The target is a bacterial antirestriction protein.

Target sequence: MNKSIGDESEQITCREATYESVRNTGCPYFPYFGESKYQFTEAASSLLRELCDEYRVGSWSCMELSNGAWYVYPLDCETMCLKDGDGGLHLMSADGAGLAVTAYLVNQLSWMYHEDGQAEESMAASDHFHNLREFYFEHPDAAAIFNVVD

Starting minibinder sequence: MEELLKAVKEFLKKYFGERVADRFLEIFEYIIDNYGDFAGDPELIRLLKEFIEELGKNPEKAFEIFLKLMREFERIMARIDPEFYHKFFFRKR

A model of the two together, with the target as the first chain:
């Protein structure tokens, strides 16, 4: 059986978020990362600086997925080398790096909400993480992303 | 069975750090140990057989198939045992 179109639409598509979409879409992760995806991007940039010695600053964009997830990613970079939890280095695209740092933060948020007794918010972050993970199984940088996020 | 798991572990080390490799190996072993429970999912069984066949022959193809196998397993578990899914994949940092 080939991967048919009638395979319950299991293909996850992506599209670049519009400026209006980013501005009008709230970030559900208040109070940890502010009320907008723009403020989430500042957290993502800070984490990327920690994981990638060569990263300094730059512009960011947002990718929206057909399964309801989204991630932010750095512009003006082509490839990046990110550290895992043991200090191992993993080469990936800037798009892959964005996926990795977004997934990392959302996974962290699910834990933080859980510890604070905020079950509904923890579930929402968990669903976001799982939807991002479903997508990065398909990513050309899958192995690198797994190594950094886990 | 020990020979297969050893070969899969050595294969996974080519792509993943030790923690990720050990985690995927645990999932692979679970699928093998509970093969009869998954007989009702022909896609999972097909991917498993294809992976084993390609292991040692074509590493790049074997890796592609392995990722599809792991994704299929995660989809099944998220649907039929969400508590196991959250416990297994949701680790505190």
């Amino acid at each position: 059986m080939n991967k048919s179109i009638g395979d319950e639409s299991e293909q996850i598509t992506c599209r670049e978020a519009t400026y209006e979409s980013v501005r009008n879409t709230g970030c559900p992760y208040f109070p940890y990362f502010g009320e907008s995806k723009y403020q989430f991007t500042e957290a993502a940039s800070s984490l990327l600086r920690e994981l990638c010695d060569e990263y300094r600053v730059g512009s960011w964009s947002c990718m929206e997925l057909s399964n309801g997830a989204w991630y932010v990613y750095p512009l003006d970079c082509e490839t990046m080398c990110l550290k895992d939890g043991d200090g191992g280095l993993h080469l990936m695209s800037a798009d892959g790096a964005g996926l990795a740092v977004t997934a990392y933060l959302v996974n962290q948020l699910s834990w933080m909400y859980h510890e604070d007794g905020q079950a509904e918010e923890s579930m929402a972050a968990s669903d976001h993480f799982h939807n991002l993970r479903e997508f990065y199984f398909e990513h050309p940088d899958a192995a690198a992303i797994f190594n950094v996020v886990d | 069975m020990e020979e297969l798991l050893k070969a899969v572990k050595e294969f996974l080390k080519k792509y993943f750090g030790e923690r990720v490799a050990d985690r995927f190996l645990e999932i692979f072993e679970y699928i093998i140990d509970n093969y009869g429970d998954f007989a009702g999912d022909p896609e999972l069984i097909r991917l498993l057989k294809e992976f084993i066949e390609e292991l040692g022959k074509n590493p790049e193809k074997a890796f592609e198939i392995f990722l599809k196998l792991m994704r299929e397993f995660e989809r099944i578990m998220a649907r039929i045992d969400p508590e196991f899914y959250h416990k297994f994949f949701f680790r505190k940092r």

Every structure and binding effect described here is a computational prediction, not a measurement.

The first step puts phenylalanine in place of the binder's Leu67 and tyrosine in place of Lys92. Leu67 rests on the target's Phe137, while Lys92 lies against target Trp111 and forms a salt bridge with Glu115. Would these mutations tighten or loosen the grip on the target? Loosen it greatly, the prediction says, so the starting design stays. The variant has no reliable modelled position on the target, and either ring could be a poor fit, though tyrosine also gives up the charge that suits Glu115.

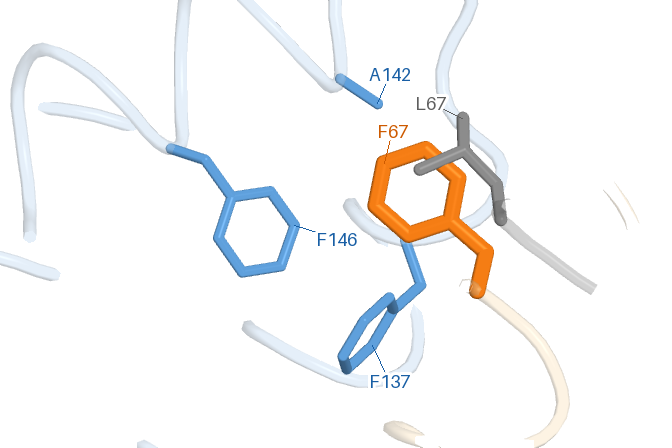
Phenylalanine (orange) in place of binder Leu67 (gray), with target Phe137, Ala142 and Phe146 in blue. Dashes in these pictures mark polar contacts in a single prediction; the discussion ignores those that don't recur across predictions.

Next come tryptophan in place of Arg71 and leucine in place of His86. Binder Arg71 lies along target Glu134 and Phe137 and pairs with Glu138, whereas His86 only grazes target Ser126. Would dropping this variant mean missing a better binder? No, predicted binding declines steeply, and it is dropped. No dependable bound structure emerges. Removing a positive charge beside two glutamates is a plausible cause, but the leucine may share the blame.

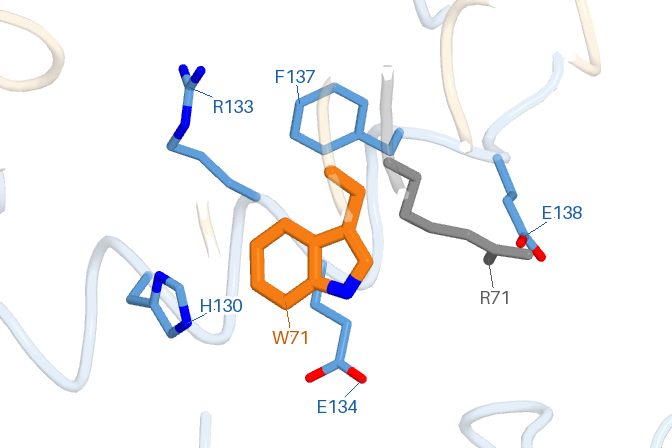
Tryptophan in place of binder Arg71, near target Glu134, Phe137 and Glu138.

Another step puts leucine in place of both Phe24, which touches target Phe146, and Arg75, which forms salt bridges with target Glu10 and Glu134. Would one anticipate weaker binding than with the best design so far? Yes, much weaker binding is anticipated, and neither mutation is kept. The modelled complex is too uncertain to read, though a smaller hydrophobic side chain and a lost charge could each be costly.

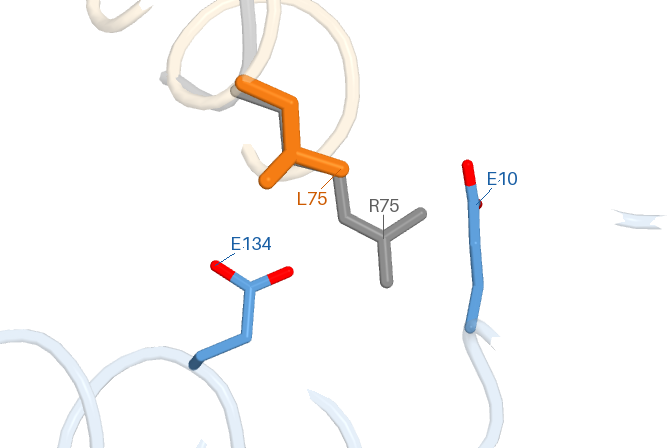
Leucine in place of binder Arg75, overlaid on the earlier design's pose, with target Glu10 and Glu134.

Now leucine in place of His86, which brushes target Ser126, is paired with arginine in place of Lys92, the partner of target Trp111 and Glu115. Does this variant still hold on as well as before? No, it is predicted to hold on far less well, and is set aside. Leu86 reaches target Trp111 and His114, and Arg92 stays on Trp111 but makes no bridge to Glu115. Binder Arg75 also loses both its salt bridges. The added packing seems not to repay the lost charge pairs.

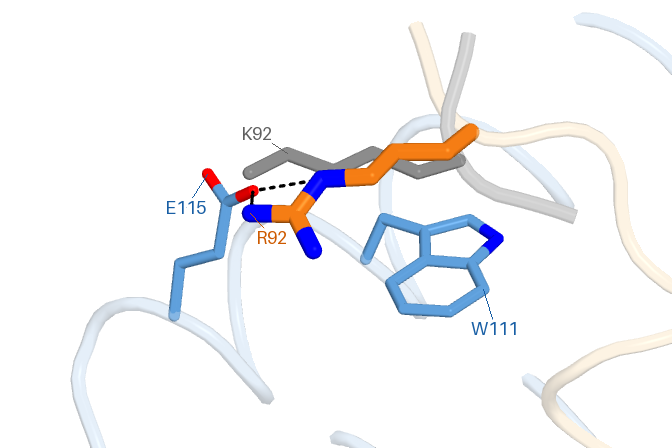
Arginine in place of binder Lys92, with target Trp111 and Glu115.

Consider glycine in place of Glu74 and tyrosine in place of Phe90. Binder Glu74 pairs with target Arg133 and leans on Phe137, while Phe90 sits against target Ser110, Ser126 and Phe129. Is the combination harmful or helpful? Very harmful, by prediction, so it is discarded. Tyr90 meets target Asn107, Trp111 and Phe129 and hydrogen-bonds to the backbone of Ser126, but Gly74 merely skims target His130. The Arg133 bridge is gone, as is the one from binder Arg75 to target Glu10. Those losses may explain the result, along with glycine's tendency to destabilize helices.

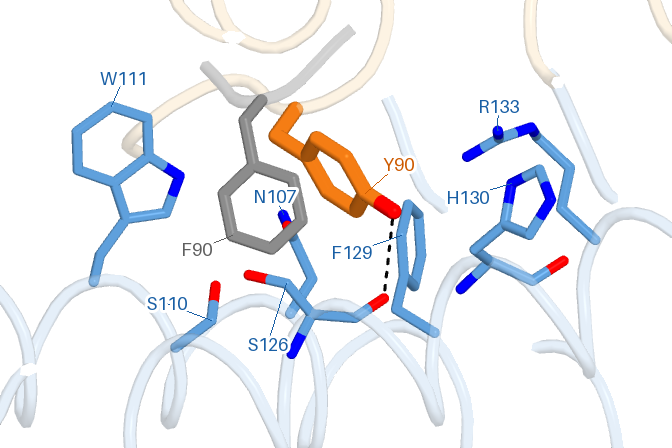
Tyrosine in place of binder Phe90, among target Asn107, Trp111, Ser126 and Phe129.

The next step tries arginine in place of Val20, which contacts target Phe146 and Asp150, and isoleucine in place of Met70, which contacts target Phe137. Would the grip tighten or loosen? It is computed to loosen sharply, and the starting design remains. With no trustworthy placement of the binder, the reason is a guess: a long charged side chain and a branched one may fit poorly against these two target rings.

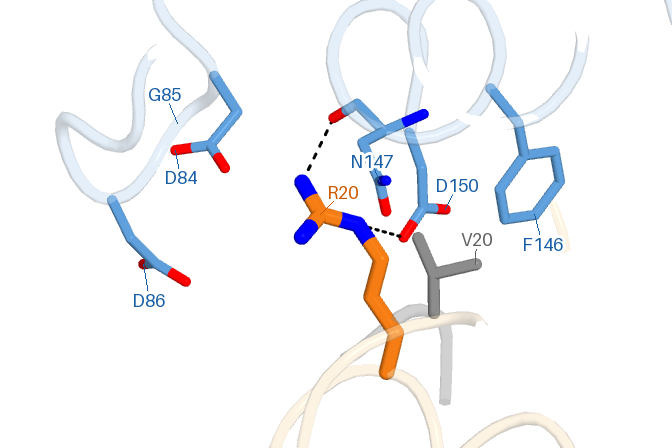
Arginine in place of binder Val20, near target Asp86, Phe146, Asn147 and Asp150.

Take threonine in place of Phe16 and tyrosine in place of Arg71. Binder Phe16 covers target Ala143 and Phe146, and Arg71 spans target Glu134, Phe137 and Glu138. Would passing over this pair cost us a better binder? No, expected binding falls a long way, and the pair is left behind. The bound arrangement is unresolved, but giving up a hydrophobic ring and a salt bridge together may weaken two parts of the interface at once.

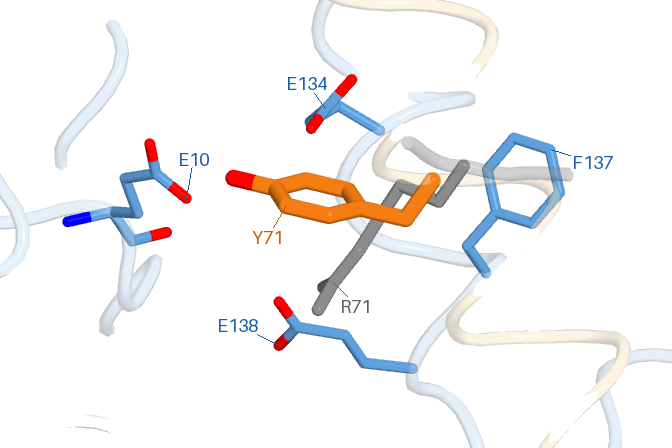
Tyrosine in place of binder Arg71, superimposed on the earlier design's pose, with target Glu134, Phe137 and Glu138.

Then come tryptophan in place of Lys68, which has no lasting contact with the target, and glutamine in place of His86, at the edge of target Ser126. Should one expect this variant to bind less well than the best design so far? Yes, weaker binding is expected, and it is not adopted. Trp68 finds target Ile5, Gly6 and Glu138, and binder Glu64 and Ile65 also meet Ile5, while Gln86 still hardly reaches Ser126. Binder Arg75 loses its bridge to target Glu134. Extra contact near the target's N-terminus may be worth less than positive charge at this acidic patch.

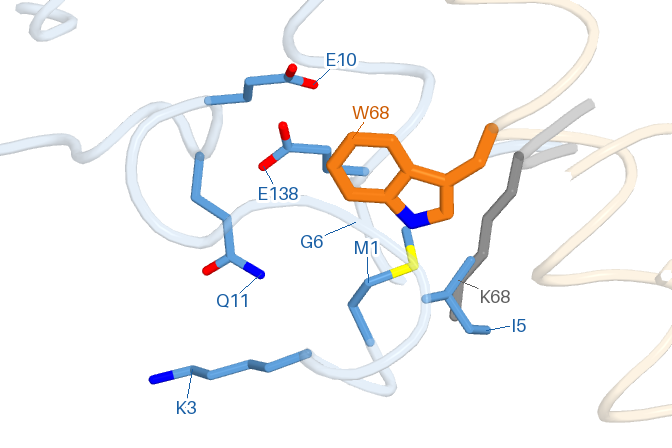
Tryptophan in place of binder Lys68, with target Ile5, Gly6 and Glu138.

This step puts asparagine in place of Arg23, which forms a salt bridge with target Asp150, and methionine in place of Phe63, which touches target Ala143. Does the binder keep its hold as well as before? No, its predicted hold is weaker, so both original residues stay. Asn23 scarcely reaches Asp150, Met63 makes no consistent contact, and binder Arg75 loses its bridge to target Glu10. The likely trouble is that both positions surrender an interaction without gaining another.

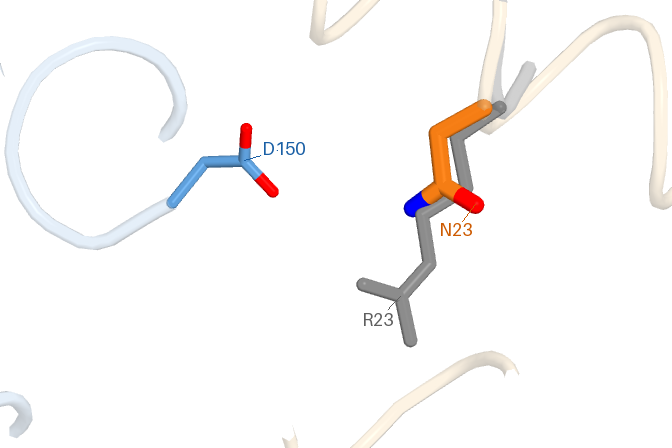
Asparagine in place of binder Arg23, with target Asp150.

Now try leucine in place of Phe16 and serine in place of Arg93. Phe16 lies over target Ala143 and Phe146, while Arg93, the binder's last residue, rests on target Tyr104 and hydrogen-bonds to the backbone of Val149. Do these mutations help or harm? They appear to harm predicted binding severely, and are rejected. No convincing complex is modelled. Both replacements for Phe16 have accompanied large declines, which suggests that its ring matters, although neither is tested alone.

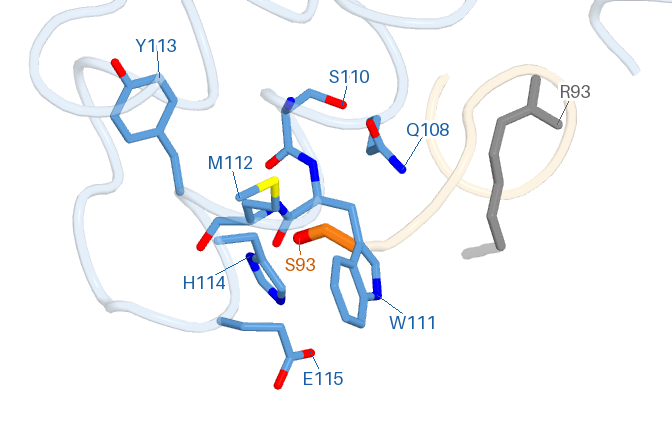
Serine in place of binder Arg93, laid over the earlier design's pose, with target Trp111, His114 and Glu115.

Next are aspartate in place of Glu74, which touches target Arg133 and Phe137, and histidine in place of Arg93, which touches target Tyr104 and Val149. Would they tighten or loosen the grip? Tighten it, according to the prediction, and this becomes the best design so far. Asp74 keeps the Arg133 salt bridge and the Phe137 contact and adds a hydrogen bond to target His130, despite lying near the like-charged Glu134. His93 stays on Tyr104 without the Val149 bond. Elsewhere, binder Arg71 gains a hydrogen bond to the backbone of target Glu134, and binder His86 gains one to target Ser110. The shorter acid may let the surfaces fit more closely, but the credit cannot be divided between the mutations.

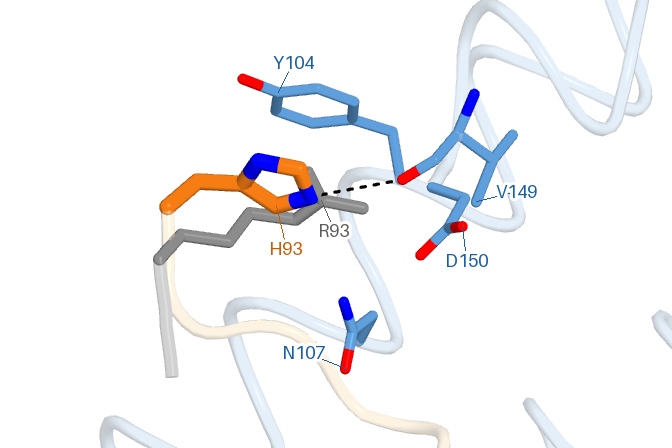
Histidine in place of binder Arg93, with target Tyr104, Asn107, Val149 and Asp150.

With Asp74 and His93 carried forward, the following step puts phenylalanine in place of His86 and glycine in place of Arg91. His86 now bonds to target Ser110 and lies against Trp111, while Arg91 touches target Asp150 and bonds through its own backbone to target Asn107. Would leaving this variant out mean missing a better binder? No, computed binding drops heavily, so it is left out. Its position on the target is uncertain. Phenylalanine cannot make histidine's hydrogen bond, and glycine may leave the binder's tail too mobile.

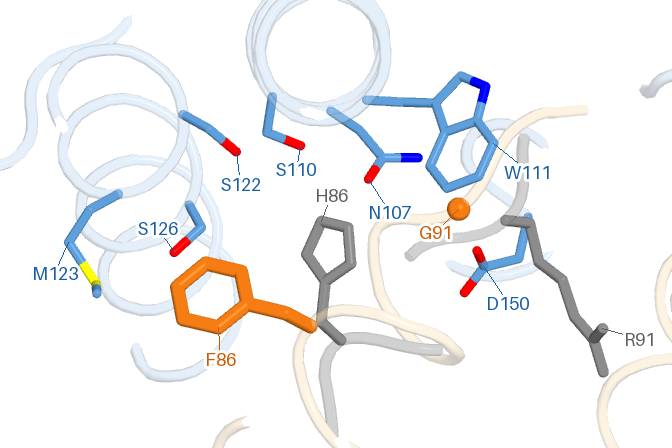
Phenylalanine in place of binder His86 and glycine in place of Arg91, near target Asn107, Ser110, Trp111 and Asp150.

Consider histidine in place of Arg19 and glutamate in place of Tyr85. Binder Arg19 pairs with target Asp86 and bonds to the backbones of Asn147 and Asp150, and Tyr85 both rests on and hydrogen-bonds to target His130. Would one anticipate poorer binding than with the best design so far? Yes, poorer binding is predicted, and neither is retained. Glu85 keeps the His130 contacts and adds a salt bridge to target Arg133, but His19 only brushes Asp150. Binder Arg71 loses its bridge to target Glu138, and binder His86 its bond to target Ser110. These losses probably outweigh the new bridge.

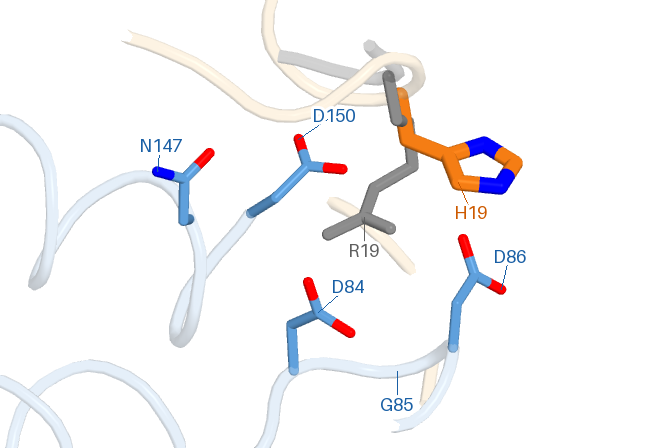
Histidine in place of binder Arg19, with target Asp86, Asn147 and Asp150.

Another step brings leucine in place of Phe89, which leans on target Arg133, and tryptophan in place of Arg91, which contacts target Asn107 and Asp150. Does this variant hold the target as well as before? No, its modelled hold is much weaker, and it goes no further. Leu89 shifts to target His130, Trp91 makes only glancing contact with target Trp111, and binder His86 lets go of target Ser110 and Trp111. The pair seems to unsettle the binder's C-terminal end.

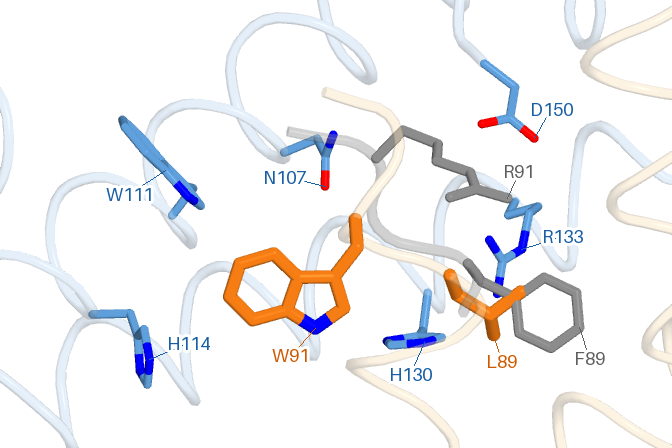
Leucine in place of binder Phe89 and tryptophan in place of Arg91, with target Asn107, Trp111, His130 and Arg133.

Now take tyrosine in place of Ala78 and isoleucine in place of Phe90. Binder Ala78 hardly reaches target His130. Phe90 nestles among target Asn107, Ser110, Trp111, Ser126 and Phe129, with its backbone bonded to Trp111. Is this pair harmful or helpful? Helpful, the prediction indicates, and both are kept. Tyr78 lies against target Asp127 and His130 and hydrogen-bonds to Asp127. Ile90 retains Asn107, Ser126, Phe129 and the backbone bond. Binder His93 gains a hydrogen bond to target Asn107, while binder Phe89 leaves target Arg133. Tyrosine plausibly fills space that alanine leaves empty, though isoleucine may also contribute.

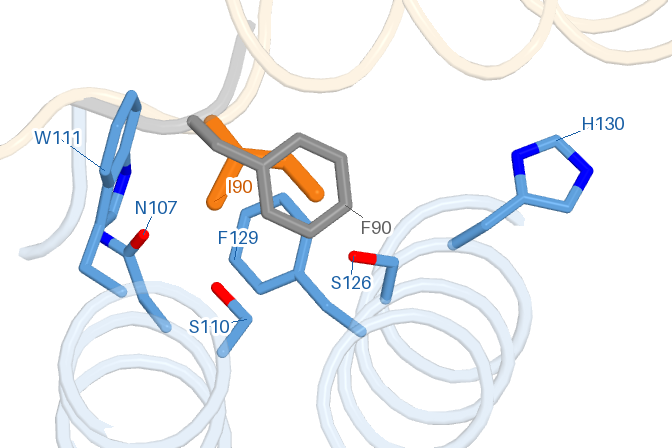
Isoleucine in place of binder Phe90, among target Asn107, Trp111, Ser126 and Phe129.

That variant is the best overall. It carries Asp74, Tyr78, Ile90 and His93, has a confidently modelled interface, and is predicted to bind far better than the starting design.

Final sequence: MEELLKAVKEFLKKYFGERVADRFLEIFEYIIDNYGDFAGDPELIRLLKEFIEELGKNPEKAFEIFLKLMREFDRIMYRIDPEFYHKFFIRKH

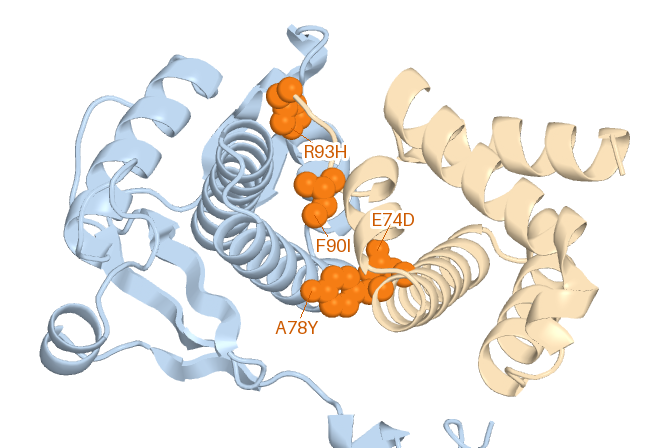
The whole final complex, with the target pale blue, the binder pale orange and the side chains that differ from the start as orange spheres.

For this target, the predictions favor hydrophobic cover for two rings: binder Phe16, Val20 and Phe24 on target Phe146, and binder Met70 on target Phe137. Around them, they favor positive side chains facing the target's acids, with Arg19 at Asp86, Arg23 at Asp150, Arg71 and Arg75 at the cluster of Glu10, Glu134 and Glu138, and Lys92 at Glu115. Along target Asp127, His130 and Arg133, the favored binder offers a short acid at position 74 and tyrosines at 78 and 85, which both pack and hydrogen-bond. Its C-terminal end uses hydrogen-bonding histidines at 86 and 93, a compact hydrophobic residue at 90, and Arg91 linking target Asn107 and Asp150.

Because every step changes two residues, lessons about single positions remain inferences. With that caution, the predictions argue against removing the arginines that face acids, shrinking the rings at 16 and 24, replacing His86, putting glycine at contact positions, or trading charged side chains for bulky aromatic ones.